Designing a minibinder against an AlpA family regulator

The target is an AlpA family transcriptional regulator from Methylobacterium, or possibly one domain of it.

Target sequence: MPRSVRTSERPERPALPFAPKGISRLEAARYVGVSVTTFDEMVRERLMPRPKQVGSRVLWDRAQVDLFFEALPEREANQESDEDILARLG

Starting binder: SLRAKIRKVLRRNDKYANFIAKYAKRGDPEAKKILRLLNWLETDLQEILEEAEENPEEAKRDLKGVLLNFKSVLRMLEDFAEEEEEEEEEEEEQ

Predicted starting complex, target first:
Amino acid sequence: MPRSVRTSERPERPALPFAPKGISRLEAARYVGVSVTTFDEMVRERLMPRPKQVGSRVLWDRAQVDLFFEALPEREANQESDEDILARLG
Amino acid sequence: SLRAKIRKVLRRNDKYANFIAKYAKRGDPEAKKILRLLNWLETDLQEILEEAEENPEEAKRDLKGVLLNFKSVLRMLEDFAEEEEEEEEEEEEQ
């Protein structure tokens, strides 16, 4: 048959503890190369991702932190207002 | 309104994700990175959209940070498109 007409819905597997490698707040700050205080500020400003809750632990996805670092604004501060940025999008 | 601005950014994010997705499906590593960033920014924008009803001041602050990241991603997209155009020109010149 040239095409298969098959749909399947599977129940979710039991949760395994293996998500992307999680790192602590201190480890995330070290990974980025900033102080813990600076890292916290970046998270509050949405320049770094928010943590995940894994059981009783609060962890950051290292791959996410890595990619957010690549998206950080360049040294010269962007002087565009939110409205200027939004106008370019639309 | 603030919610309208957030929805506009979400629509653009989706448009860019659809553009880059075909290159990511082909295995282009830079396209995969850009797509992952757009997916995470979408999650942030949806959270901020919900936040805007109860905490508009915090949502405005959060949107500012997300827009700065989004601007950087647009630059990555521009660099990606320029590299694709250069490769096409080199192939045509042979």

Nothing here was measured; all structures and effects on binding are computed predictions.

The template, meaning the best design so far, is initially the starting binder. The first design is K33R/D44N/D62E/L68A. Binder K33 forms a salt bridge with target E70, D44 with target R46, and D62 with target R46 and R50; L68 grazes the target. If the binder is edited this way, it is predicted to bind about as strongly, so the template stays. N44 hydrogen-bonds to target R46, E62 pairs with R46 only, and A68 meets target P73. Small effects may cancel.

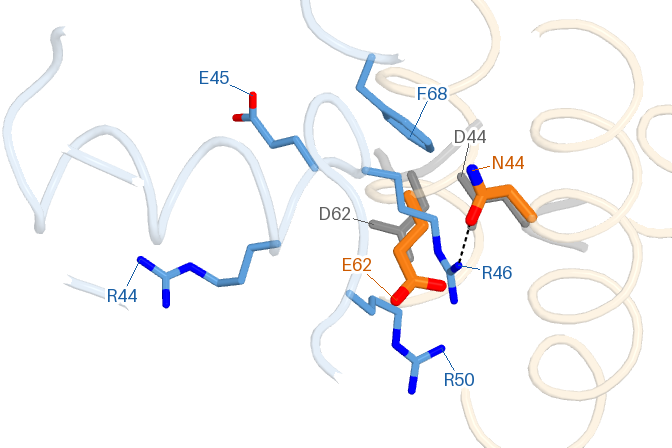
D62E and D44N near target R46 and R50, with old side chains gray, new ones orange and target residues blue. Throughout, dashed lines are the polar contacts of just the one model drawn; the text goes by what most predictions agree on, which may be fewer bonds.

E47Q/S72I replaces binder E47, paired with target R46, and S72, hydrogen-bonded to the backbone of target A71. Once these are introduced, the predicted interaction weakens. The binder cannot be placed reliably, so losing those polar contacts is only a plausible cause.

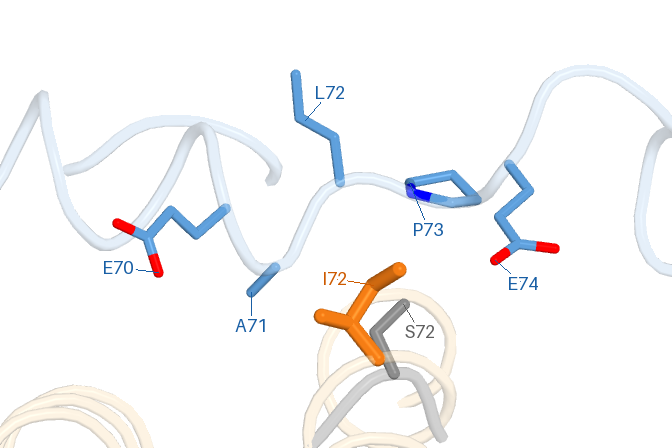
S72I near target A71 and L72, with the variant laid onto the earlier design's pose.

E47D/I48F alters the same glutamate and an isoleucine lying against target R46. Relative to the template, the pair is predicted to disfavor complex formation. No dependable arrangement emerges. A shorter acid may reach the arginine poorly, or the ring may crowd it.

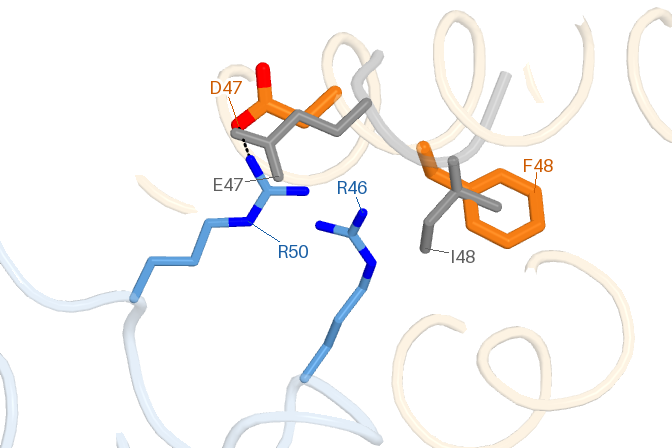
E47D and I48F near target R46 and R50.

K8R changes a lysine in binder helix 1 that grazes target G90. Introducing it is expected to leave binding intact, and it is not adopted. R8 only brushes target L86, consistent with a peripheral position that keeps its charge.

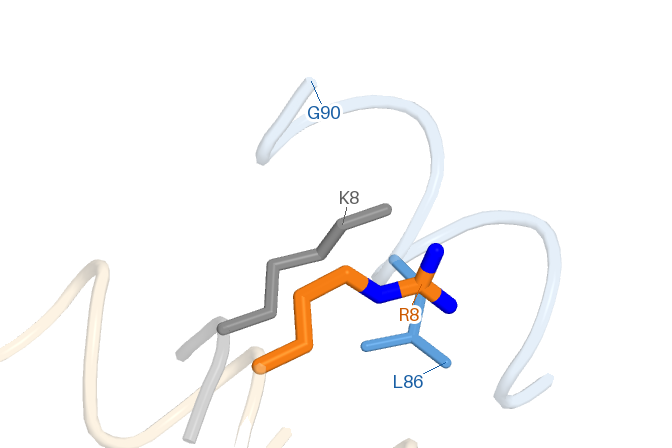
K8R near target L86 and G90.

In R36A/G65T/L67S/R75M, binder R36 starts against target L67, and the binder's own L67 against target I85 and L86. G65 skims target E45 to L47, while R75 has no steady partner. So edited, the binder is predicted to bind less strongly. Its placement is uncertain, but trading a hydrophobic contact for a small polar serine may contribute.

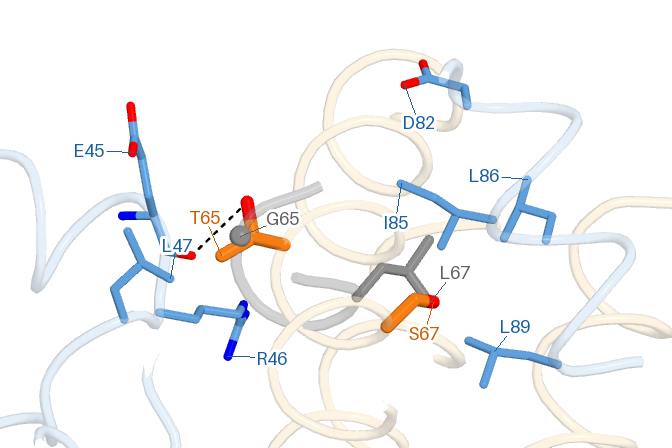
L67S and G65T with target E45, R46, L47, I85 and L86.

R12F replaces a helix 1 arginine that makes no lasting target contact. Once it is introduced, the modelled interaction strengthens, and this design becomes the template. F12 rests on target L89 and G90, probably giving the target's hydrophobic C-terminal end a nonpolar partner that arginine does not offer.

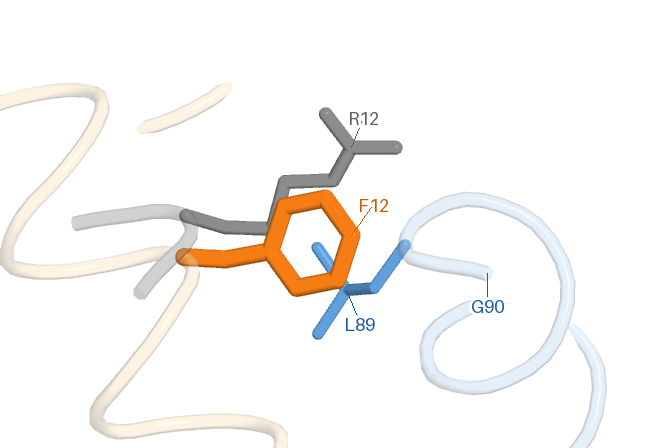
R12F beside target L89 and G90.

W40L/D62E changes a helix 2 tryptophan touching target Q64, L67 and F68, and a helix 3 aspartate that in this template pairs only with target R46. Relative to the template, the pair is predicted to favor complex formation greatly, and both are carried forward. L40 still touches target Q64 and F68, E62 reaches both target R46 and R50, and binder Y16 gains a hydrogen bond to the backbone of target L89. Glutamate's reach may help, but D62E was also in the first design, without reaching R50 or bringing a net gain, so neither substitution can take sole credit.

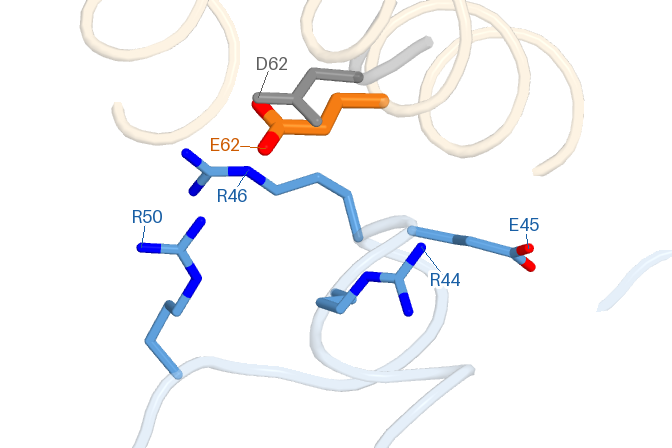
D62E near target R46 and R50.

Y16L/M76Q replaces that tyrosine on target L89 and a methionine against target E70. Introducing them leaves predicted binding about the same, and the template stays. L16 loses steady contact and Q76 hardly reaches E70, but binder K71 and S72 gain hydrogen bonds to the target backbone, which may compensate.

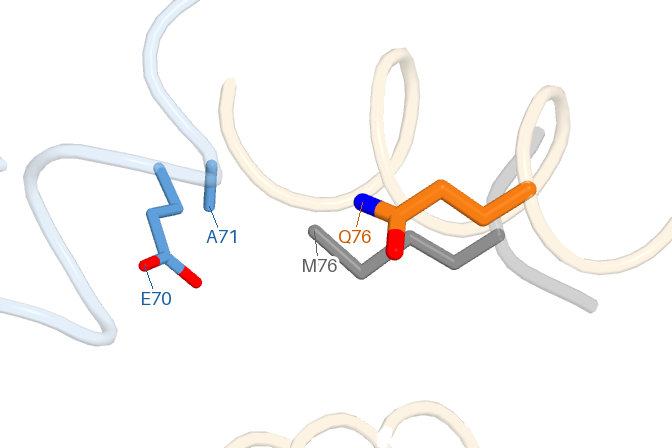
M76Q near target E70 and A71.

A81Q affects a helix 3 alanine with no regular target contact. With this edit, the binder is expected to bind just as strongly, and the template is unchanged. Glutamine finds no partner either, suggesting a site outside the interface.

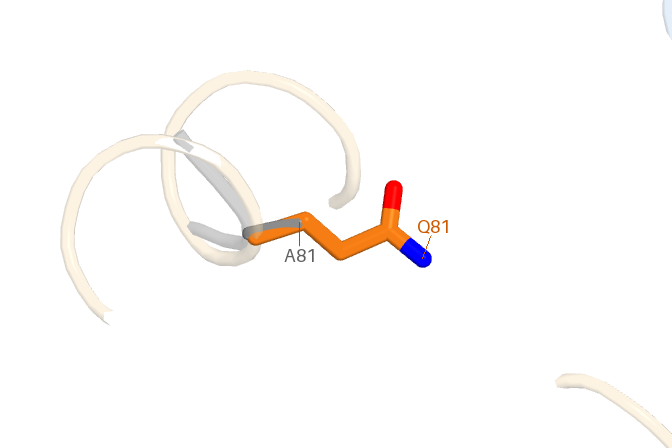
A81Q, with the old binder laid onto the new pose and no target residue close enough to draw.

L40N/L41F/E62R/G65A changes two binder leucines on target F68, the glutamate bridging target R46 and R50, and the glycine beside target E45 and L47. Once these are introduced, the predicted interaction weakens sharply. No trustworthy complex is obtained. Arginine facing the target's arginines is a likely source of repulsion, though the other substitutions may add to the loss.

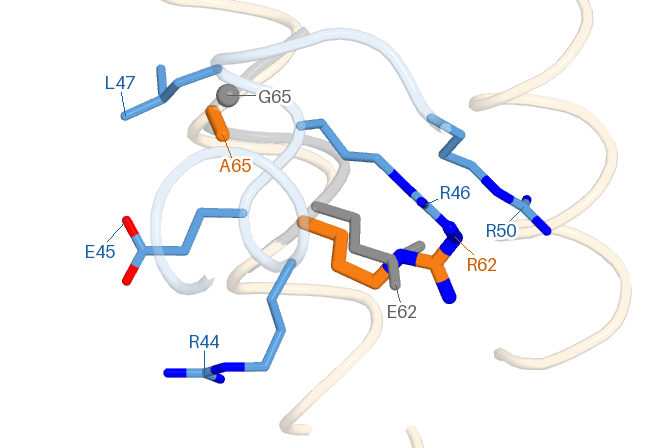
E62R and G65A near target E45, R46, L47 and R50.

F19L replaces a helix 1 phenylalanine that does not steadily engage the target. Relative to the template, it seems to leave modelled complex formation unaffected, and it is not kept. L19 is equally uninvolved, which probably explains the tolerance.

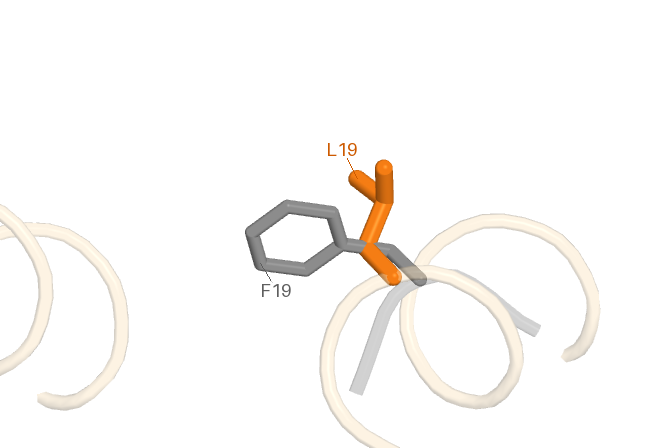
F19L, with no target residue close enough to draw.

L37W/R61H/L67H/S72K covers several sites. Binder L37 touches target L67 and A71, R61 target E45, and L67 target D82, I85 and L86; S72 hydrogen-bonds to the backbone of target A71 and L72. Introducing the set lowers predicted binding. W37 touches more of the target and H61 hydrogen-bonds to E45, but H67 disengages and K72 lacks the backbone bonds. These losses seem to outweigh the gains.

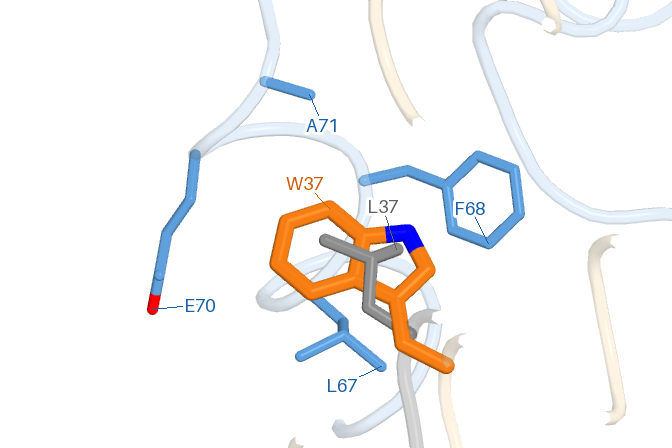
L37W near target L67, F68, E70 and A71.

In D44E/E51A/R61H/K71Q, binder D44 starts paired with target R46, which E51 grazes, and R61 lies on target E45. K71 pairs with target E80 and touches target A77 and the like-charged R88. If edited this way, the binder is predicted to bind less strongly. E44 keeps its salt bridge, A51 loses contact, and Q71 retains only a hydrogen bond to E80. Losing lysine's attraction and packing may cost more than relief from R88 returns.

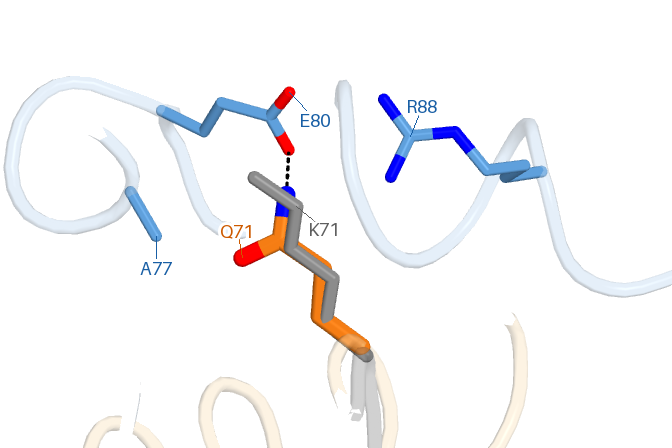
K71Q near target A77, E80 and R88.

L37A/N69L/F70L/S72N changes three binder residues touching target A71, plus F70, which lies on target L89. N69 also hydrogen-bonds to the backbone of target R46, and S72 to that of target A71 and L72. Once these are introduced, the predicted interaction strengthens, and all four enter the template. L69 gives up its hydrogen bond but nestles among target L47, F68, A71 and L72. N72 preserves the backbone bonds, A37 still meets target L67, L70 stays on target L89, and binder K5 gains a salt bridge to target D82. Filling a hydrophobic patch with L69 is an attractive explanation, though no design isolates it.

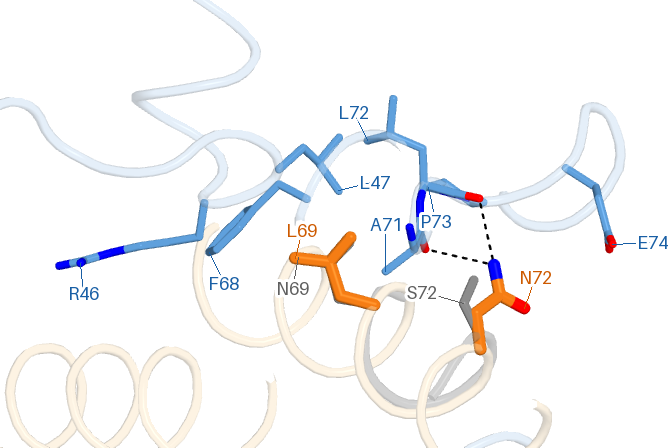
N69L and S72N among target L47, F68, A71 and L72.

L41P/D44S/L63I/V73I replaces an aspartate paired with target R46 and three residues at the margins: L41 near target F68, L63 near target D82 and V73 near target A71. Relative to the template, the set is predicted to disfavor complex formation strongly. I73 settles on A71, but S44 has no salt bridge, and binder helix 1 loses some contacts while gaining others. Proline may also distort helix 2, since it cannot donate a backbone hydrogen bond.

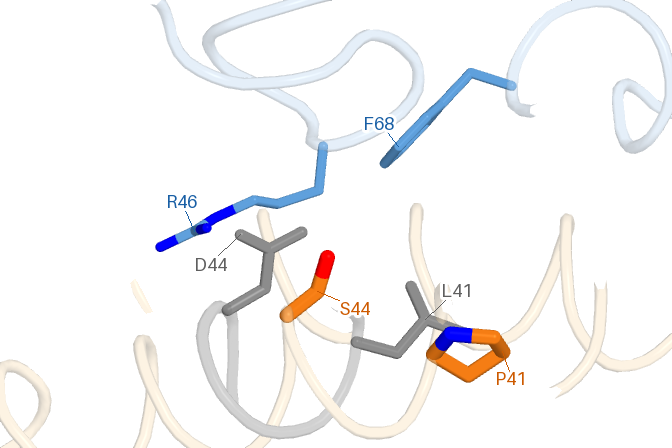
D44S and L41P near target R46 and F68.

In K5E/K15L/L69H/M76S, binder K5 starts paired with target D82 and E83, L69 fills the hydrophobic patch, M76 covers target E70 and A71, and K15 has no stable partner. Introducing these lowers predicted binding greatly. The geometry is unresolved, but an acid facing acids and a polar histidine in a nonpolar site are both reasonable suspects.

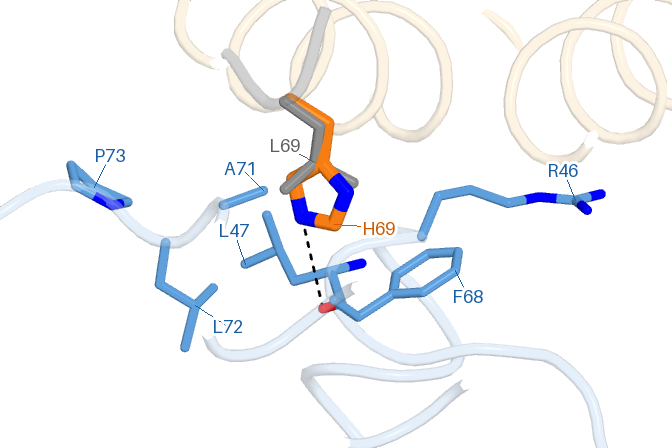
L69H among target L47, F68, A71 and L72.

F12Q/R61N/L68V/L70Y alters binder F12, on target L86, L89 and G90; R61, on target E45; L68, on target P73, A77 and I85; and L70, on target L89. With these edits, the binder is expected to bind less strongly. Q12 keeps only L89, which Y70 also touches, N61 disengages, and V68 lies on target L47 and P73. Reduced coverage of the target's C-terminal helix may be responsible.

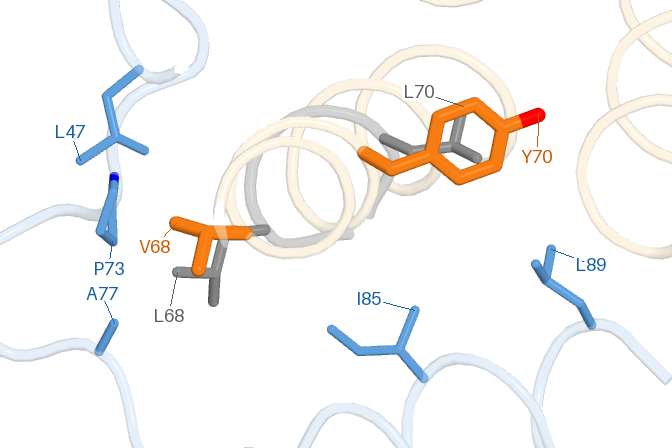
L68V and L70Y with target L47, P73, A77, I85 and L89.

E62I changes only the glutamate that lies against target R46 and pairs with it and target R50. Once it is introduced, the computed interaction weakens greatly. I62 still touches R46 but cannot form salt bridges, and a new one between binder E47 and target R50 does not make up the loss. This suggests that packing alone is insufficient here and that the negative charge matters.

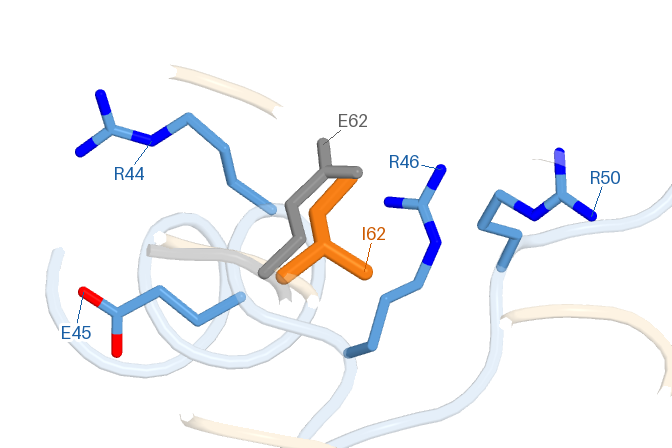
E62I near target R46 and R50.

K15R/L68Y replaces a lysine without steady target contact and the leucine on target P73, A77 and I85. Relative to the template, the pair is predicted to disfavor complex formation. R15 remains unengaged, while Y68 meets target L47, L72 and P73, leaving A77 and I85. Binder K5, F12 and K64 also lose contacts, so the larger ring may unsettle the target's C-terminal segment.

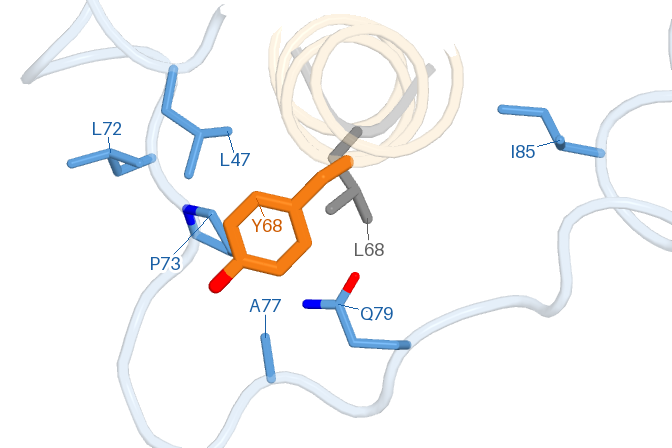
L68Y with target L47, L72, P73, A77 and I85.

The best design carries R12F/L37A/W40L/D62E/N69L/F70L/S72N. It is predicted to bind far better than the starting binder, and its interface is modelled with confidence.

Final binder: SLRAKIRKVLRFNDKYANFIAKYAKRGDPEAKKILRALNLLETDLQEILEEAEENPEEAKRELKGVLLLLKNVLRMLEDFAEEEEEEEEEEEEQ

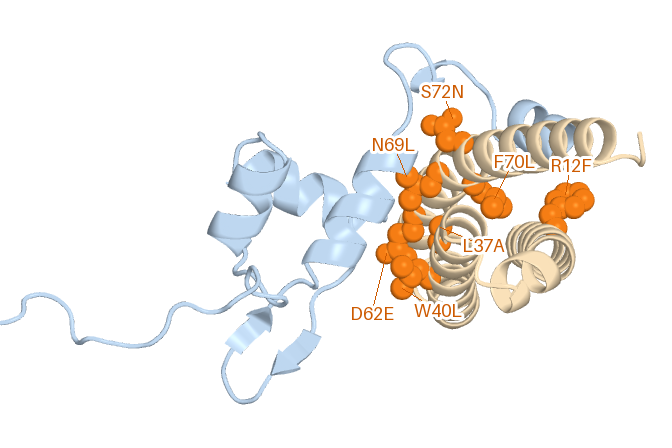
The whole final complex, with the target pale blue, the binder pale orange and side chains that differ from the start as orange spheres.

The predictions favor an acidic binder surface opposite target R46 and R50. Glutamate at binder position 62 is the clearest case, supported by D44, E47 and E51 around R46. Elsewhere the charges reverse, with binder K5 facing target D82 and E83, K33 facing target E70, K71 facing target E80 and R75 facing target E74.

They also favor nonpolar side chains in two regions. Binder F12, whose benefit is seen on its own, joins binder leucines 67, 68, 70 and 74 along target I85, L86 and L89. Binder L69 fills the patch of target L47, F68, A71 and L72, with binder L40 also on F68, although both leucines arrived with other substitutions. Binder position 72 appears to suit serine or asparagine, which can hydrogen-bond to the target backbone.

The predictions argue most directly against removing the acid at binder position 62. With less certainty, because the substitutions came in groups, they also discourage polar residues at binder positions 12 and 67, histidine at 69, valine or tyrosine at 68, isoleucine or lysine at 72, an acid at 5, and proline within helix 2.